# Shaping a minibinder against a YbaK domain protein

The target was a YbaK/aminoacyl-tRNA synthetase-associated domain-containing protein from Eubacteriales, and the sequence used may represent a single domain. Its binding site spread across helices, strands and loops, mixing aromatic side chains with charged ones.

Target sequence: MKKQIYNKLDELGIEYKILEHDEVFTADEFYAVTRDMPGHHCKNLFLKNSNKSINFLVVAKHDKAVDLKEIKSQIRSSRLSFDSPEKLYELMKVTPGSVNPFSIINDEDSVVEVIVDNDLLDGQNLNFHPAINTETFNISGDDFIKFLDYIENKVVKISI

Starting binder, 92 residues with four helices: MERVTEEELKLLREKGSQFGGLNQEYLYGGGKEQPEEGLRIAQLELKHLQSFIDDDDFDDEEDKKMFELAARLYEILIRYIEQELEEYRRRQ

Modelled complex:
């Protein structure tokens, strides 16, 4: 599963760096892992709407509070709520904890809509935690945009 | 201030990842750069979650339980961040 993601990124000519580390449990451990990883740190929320069974992957800066009512308004959706771990695995083949947007490759029917925080698209590198909390994935902003342009999933860019 | 228990920490580790904003960085206050900012953000996330709970306009009981769980986890996280910041400053 993780290897399939890396193989696809290589096929797309996307350059990335992977930092392998122990699981992070303290602030000092977090600092040690991230000090040499430039750019934004990202978080991901897996959501659903109330009326349509649409699933969303929200990709935002880690240090922003994510207001589901505001996102609902900007994407013109019915009420948003959290989706289940079972649905996440069904669609993206990952468990909670280390969701990353590149797992969207596993959404074979391209039914997950990706919602991206415009603040991530300022040219800086992006840091994602892939399926396990022992790796941090770094990619250039331009290569992340190339990835978003490649996928067939609907991508919506908003201000969070 | 009540210290976070080992059982509460276990709950954060086991369930926090379902809600995206409860990753390891949040659990431990975001390191040395802006620890008070991590606290402020967690408090704002809790405020957003509580707004949904106060509206009580959920599709079903499972949906409501997911928001209630998230809010409880943010309450634990906030206490944990406050505890970690106090201990960190005391050791400096």
């Amino acid at each position: 599963m993780k290897k399939q993601i890396y193989n696809k990124l290589d096929e797309l000519g996307i350059e990335y760096k992977i930092l392998e580390h122990d699981e992070v449990f303290t602030a000092d451990e977090f600092y040690a892992v991230t000090r040499d990883m430039p750019g934004h740190h990202c978080k991901n929320l897996f959501l659903k709407n109330s009326n349509k069974s649409i699933n969303f992957l929200v990709v935002a800066k880690h240090d922003k509070a994510v207001d589901l009512k505001e996102i609902k308004s900007q994407i013109r959706s019915s009420r948003l709520s959290f989706d289940s771990p079972e649905k996440l695995y069904e669609l993206m083949k990952v468990t909670p904890g280390s969701v990353n947007p590149f797992s969207i490759i596993n959404d074979e029917d391209s039914v997950v809509e990706v919602i991206v925080d415009n603040d991530l698209l300022d040219g800086q590198n992006l840091n994602f935690h892939p399926a396990i909390n022992t790796e941090t994935f770094n990619i250039s902003g331009d290569d992340f945009i190339k990835f978003l342009d490649y996928i067939e999933n609907k991508v919506v860019k908003i201000s969070i | 201030m009540e210290r976070v228990t080992e059982e509460e920490l276990k709950l954060l580790r086991e369930k926090g990842s379902q809600f995206g904003g409860l990753n390891q960085e949040y659990l431990y206050g975001g390191g040395k750069e802006q620890p008070e900012e991590g606290l402020r953000i967690a408090q704002l996330e809790l405020k957003h979650l509580q707004s949904f709970i106060d509206d009580d306009d959920f599709d079903d009981e499972e949906d409501k339980k997911m928001f209630e769980l998230a809010a409880r986890l943010y309450e634990i996280l906030i206490r944990y961040i406050e505890q970690e910041l106090e201990e960190y400053r005391r050791r400096q």

All structures and outcomes here were computed rather than measured, so they remain unverified predictions. Each candidate added script-chosen mutations to the best design so far, and mutated positions always refer to the binder.

## Helix 2 and the aromatic contacts

Under the first candidate's mutations, Q to M at position 24, E to R at 25, Y to V at 26 and D to L at 63, predicted binding was far worse. On helix 2, M24 settled against target F30 and H129, while R25 gave up the glutamate's contact with F30. L63 on helix 4 reached target F82 and P85, but the binder shifted and its S17 lost target P96 and G97. Placing arginine near the positive target K43 may have contributed.

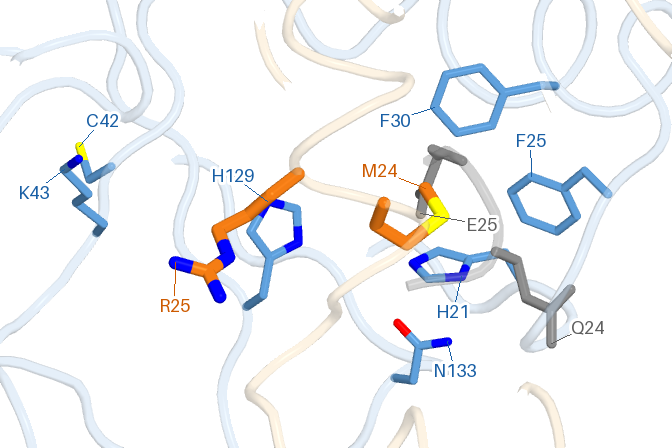
Q to M at 24 and E to R at 25 near target F30, K43 and H129, with old side chains gray, new ones orange and target residues blue. These views use one predicted model apiece and draw its polar contacts as dashes; the text counts only contacts that most of the models share.

For E to S at position 25, L to A at 49, D to W at 59 and F to D at 67, the model expected binding to fall. F67 on helix 4 had nestled against target L68, S81 and F82, and L49 on helix 3 had also met F82. Those contacts vanished as the binder moved, and a salt bridge from the new aspartate to target R79 apparently could not replace them.

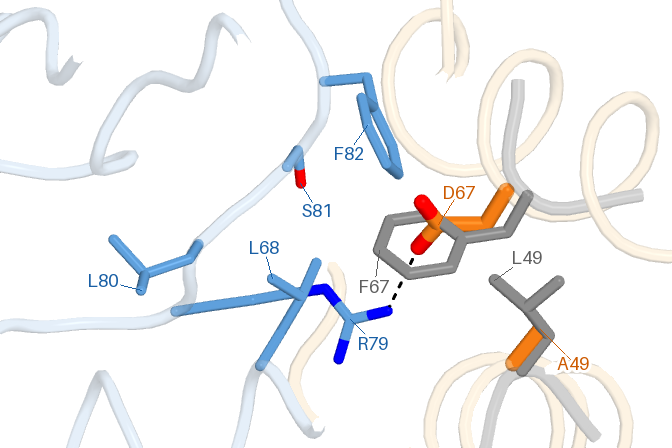
F to D at 67 and L to A at 49, with target L68, R79 and F82.

## Helix 3 and its neighboring loops

With F to Y at position 19, E to A at 45, L to E at 49 and F to M at 52, the binder likely ranked far below the starting design. The model could not place it reliably, leaving no new contacts to read. Binder F19 and L49 had both rested on target F82, and a glutamate beside that greasy ring was one plausible cost.

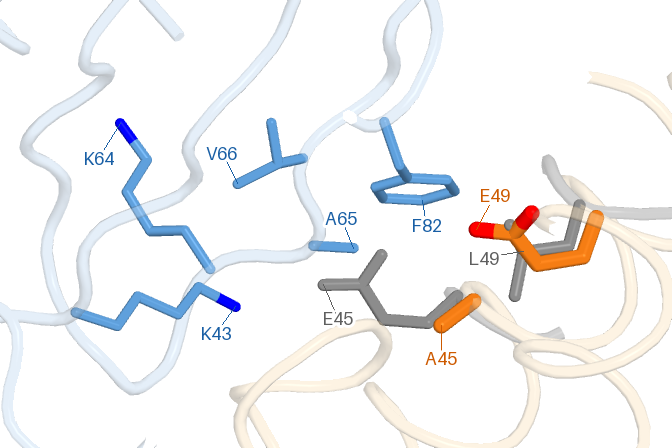
E to A at 45 and L to E at 49, overlaid on the earlier pose beside target K43, A65 and F82.

The predicted affinity conferred by R to E at position 13, S to V at 51 and D to Y at 57 trailed far behind that of the start. Again, no dependable arrangement emerged. R13 had lain against target F25, S51 had hydrogen-bonded to target K69, and loop residue D57 had paired with target R79. Valine lacks serine's hydroxyl and tyrosine lacks aspartate's charge, which may explain the drop.

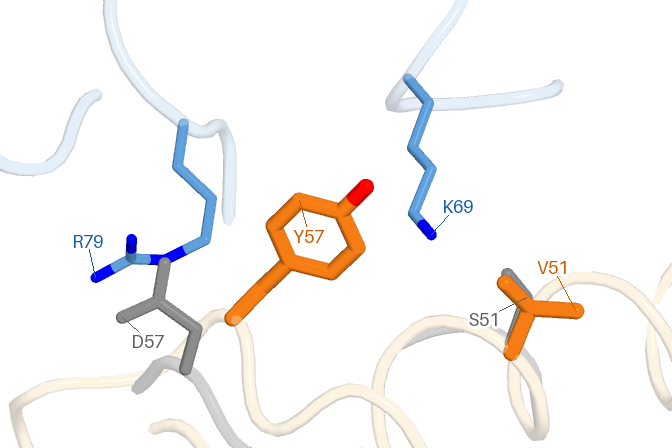
D to Y at 57 and S to V at 51, overlaid on the earlier pose near target K69 and R79.

When introduced into this binder, G to S at position 20, Y to H at 28 and L to V at 44 impaired modelled binding. Residue 28 on helix 2 exchanged target A27 for N133, while S20 remained peripheral and V44 kept the contact with target A65. Farther away, binder D57 lost its salt bridge to target R79. No single mutation stood out as the cause.

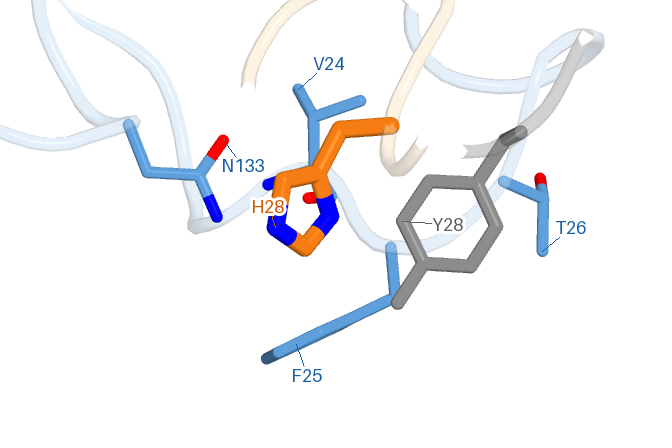
Y to H at 28, with target F25, T26 and N133.

Under R to H at position 13, E to F at 45, D to I at 59 and F to S at 67, computed binding was much weaker. H13 on helix 1 gained a hydrogen bond to target N133, but the salt bridges from E45 to target K43 and from D59 to target R79 disappeared. S67 made no lasting contact and binder L49 came off target F82, again suggesting that this hydrophobic patch mattered.

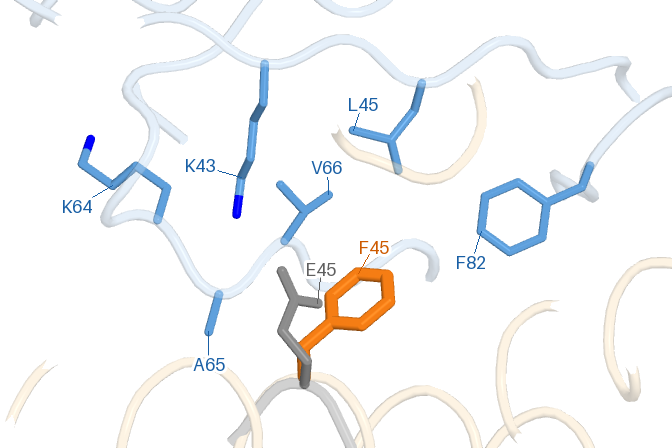
E to F at 45, with target K43, L45, A65 and V66.

For G to W at position 31, E to V at 45 and H to Y at 48, the model expected binding to hold about level. V45 lost the salt bridge to target K43 but stayed against A65. The larger Y48 covered target A65 and V66 as well as D67, perhaps compensating, while W31 only grazed target A27. The starting design remained the best so far.

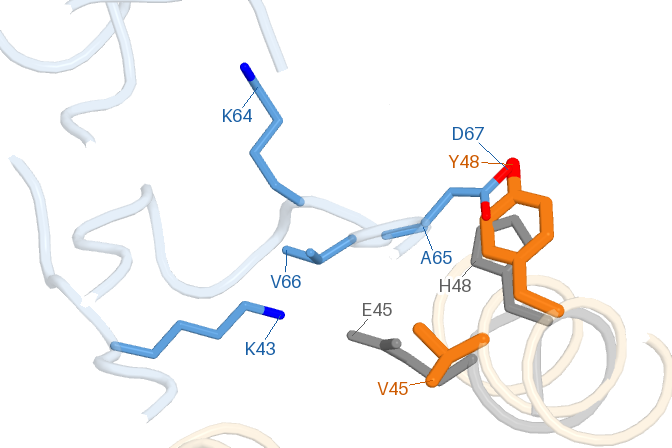
E to V at 45 and H to Y at 48, with target K43, A65, V66 and D67.

## Around target F25, H62 and K69

With Y to R at position 26, Q to Y at 34, E to T at 45 and M to D at 66, the binder likely ranked above the best design so far. On helix 2, Y26 had only brushed target H62, whereas R26 hydrogen-bonded to the backbone of target F25. Its neighbors L27 and Y28 gained target F30 and H41, respectively. T45 and D66 loosened their contacts and Y34 had no stable partner, so a better-seated helix 2 seemed the likeliest explanation. All four mutations were carried forward.

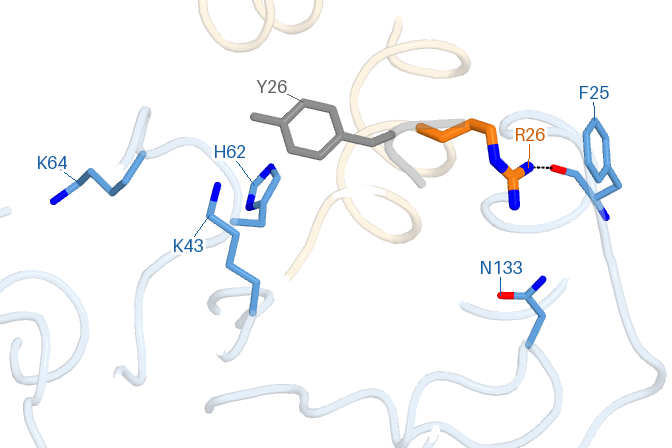
Y to R at 26, with target F25 and H62.

The modelled affinity conferred by G to S at position 20, Y to Q at 28 and K to N at 32 trailed that of this new best design. Y28 had lain among target F30, H41, H62 and H129, hydrogen-bonding to H41 and H129. Glutamine kept only H62, and neither S20 nor N32 appeared to offer much in return.

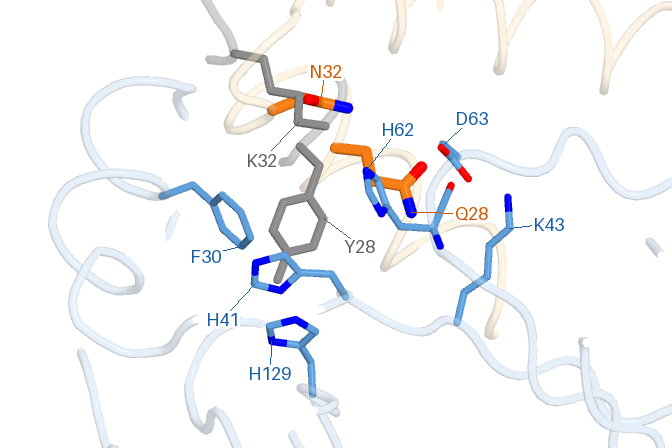
Y to Q at 28 and K to N at 32, with target F30, H41, H62 and H129.

Introduced together, Q to N at position 24, L to R at 44, L to V at 49 and F to L at 67 severely impaired predicted binding. The binder's placement became uncertain. Q24 had touched target H129, L44 had covered target A65, and L49 and F67 had shared target F82. Shrinking that last pair may have loosened the fit, even though both stayed hydrophobic.

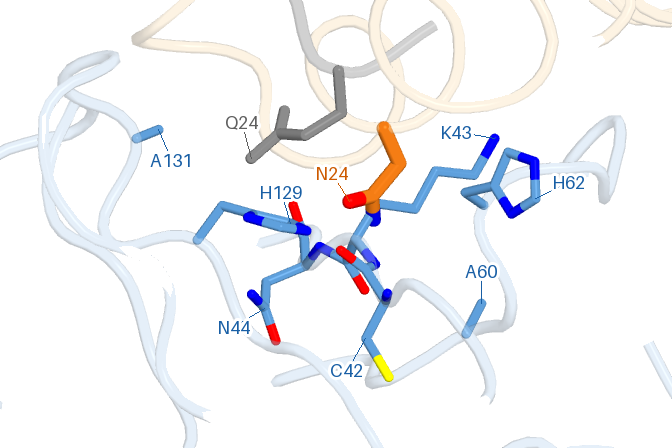
Q to N at 24, overlaid on the earlier pose near target K43, H62 and H129.

Under Q to L at position 18, Y to E at 28 and F to D at 52, predicted binding was better. L18 on helix 1 met target P96, where glutamine had met P85. E28 surrendered tyrosine's broad contacts but hydrogen-bonded to target H62. On helix 3, D52 gave up target L68 and turned simple packing against K69 into a salt bridge. These polar pairings may have outweighed the lost rings, though none was tested alone. All three mutations were kept.

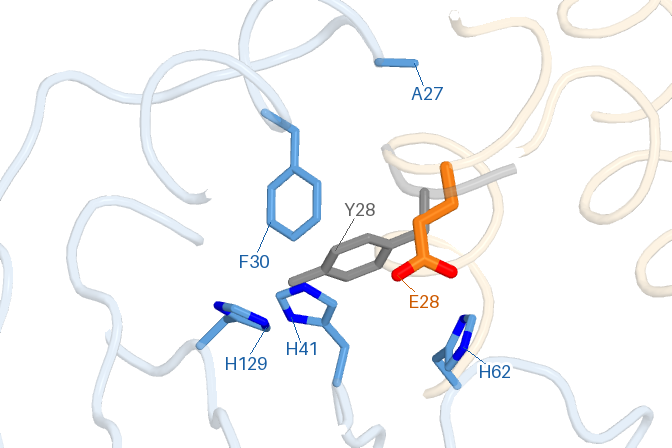
Y to E at 28, with target F30, H41, H62 and H129.

## The loops flanking helix 2

For L to V at position 27, K to N at 32, E to Y at 33 and A to L at 70, the model expected binding to fall sharply. L27 had fitted against target V24, F25 and F30, while the shorter valine held none of them. L70 still touched target F82, but the binder shifted and R26 lost its hydrogen bond to target F25. Leucine's reach may have helped anchor helix 2.

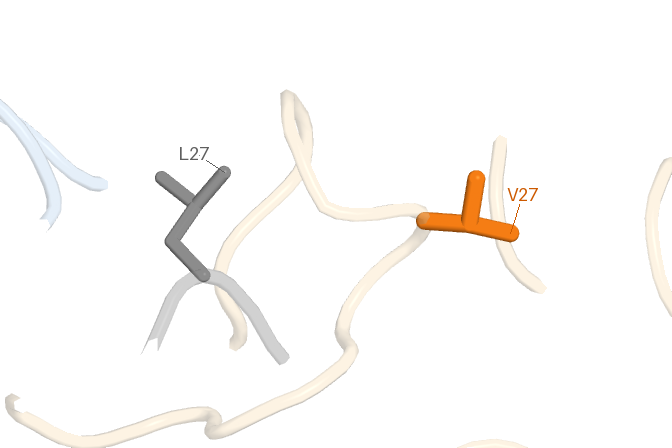
L to V at 27, with the old binder laid onto the new pose and no target residue close enough to draw.

With S to V at position 17, G to D at 20 and E to D at 33, the binder likely ranked alongside the best design so far. V17 added target G97 to the existing P96 contact, and D33 stayed on target Y31. Loop residue D20 pressed against target N44 and L45 and hydrogen-bonded to the F46 backbone. The contacts did not explain the lack of gain, and the mutations were dropped.

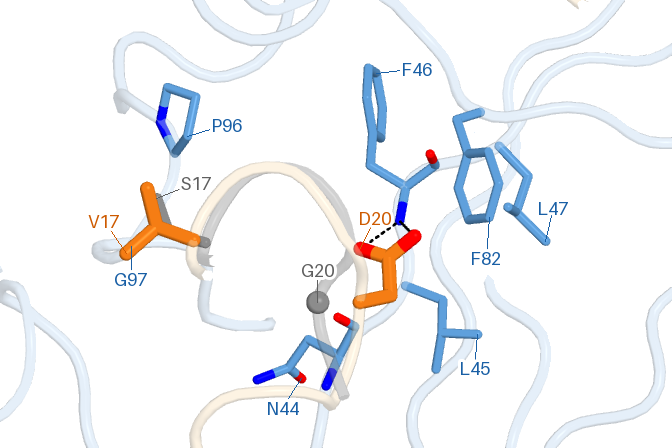
G to D at 20 and S to V at 17, with target N44, L45, F46, P96 and G97.

The computed affinity conferred by G to F at position 30, D to T at 59 and F to T at 67 fell far short of the best design so far. The model found no convincing way to seat this candidate. G30 had skimmed target A27 and D59 had touched target S50, but the likelier loss was the F67 ring, whose place against target L68, S81 and F82 a small, polar threonine could hardly fill.

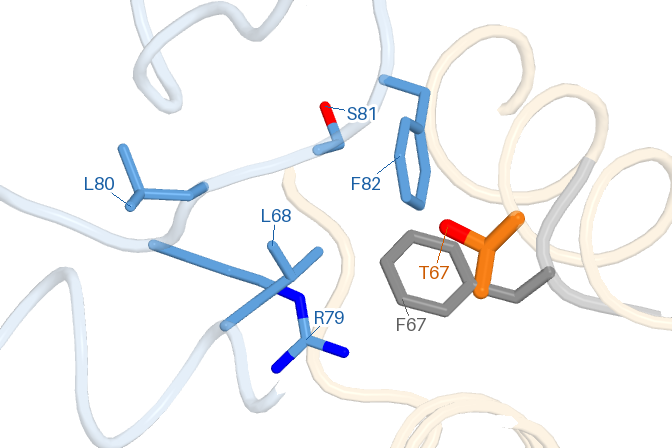
F to T at 67, with target L68, S81 and F82.

When introduced into this binder, Q to H at position 24, E to M at 28 and E to K at 84 left predicted binding about the same. Where glutamine had made only glancing contacts, H24 hydrogen-bonded to the target C42 backbone and lay against K43, H62, H129 and I132. M28 touched target H62 and D63 but lost the H62 hydrogen bond, possibly cancelling that gain. K84 on helix 4 stayed at the margin. None was kept.

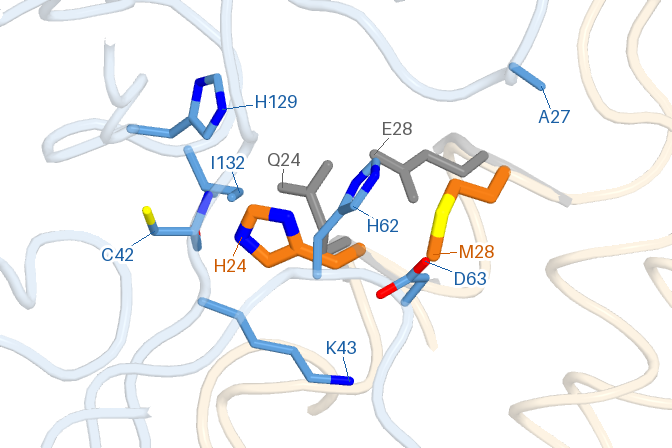
Q to H at 24 and E to M at 28, with target C42, H62, D63 and H129.

## The whole interface

The best design overall was the eleventh candidate, predicted to bind far better than the start. It carried L18, R26, E28, Y34, T45, D52 and D66.

Final sequence: MERVTEEELKLLREKGSLFGGLNQERLEGGGKEYPEEGLRIAQLTLKHLQSDIDDDDFDDEEDKKDFELAARLYEILIRYIEQELEEYRRRQ

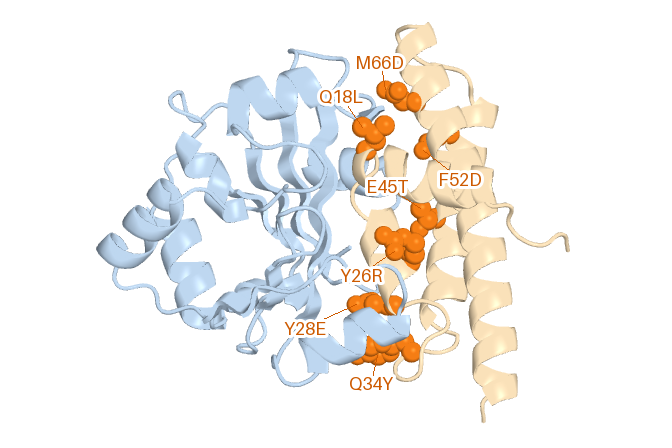
The final complex, with the target pale blue, the binder pale orange and side chains that differ from the start as orange spheres.

Because mutations always came in groups, the lessons for individual positions are inferences. The predictions favored hydrophobic cover in two places: binder F19, L49, F67 and A70 around target F82, and binder L27 against target V24, F25 and F30.

Around those patches, they favored matched polar partners. Binder S51, D52 and D55 offered a hydroxyl and negative charges to target K69, while the binder's acidic E25, D57 and D63 paired with target K43, R79 and K48, respectively. Binder R26 supplied a hydrogen bond to the target F25 backbone, and E28 bonded to target H62, although methionine at 28 was tolerated alongside H24. Position 45 could do without its salt bridge, accepting valine or threonine.

The predictions disfavored every candidate that replaced binder F67 or L49, as well as those that shortened L27 or stripped S51 and D57 of their pairings. They favored keeping the hydrophobic anchors at full size and meeting the target's lysines and arginine with acids over simply adding contacts elsewhere.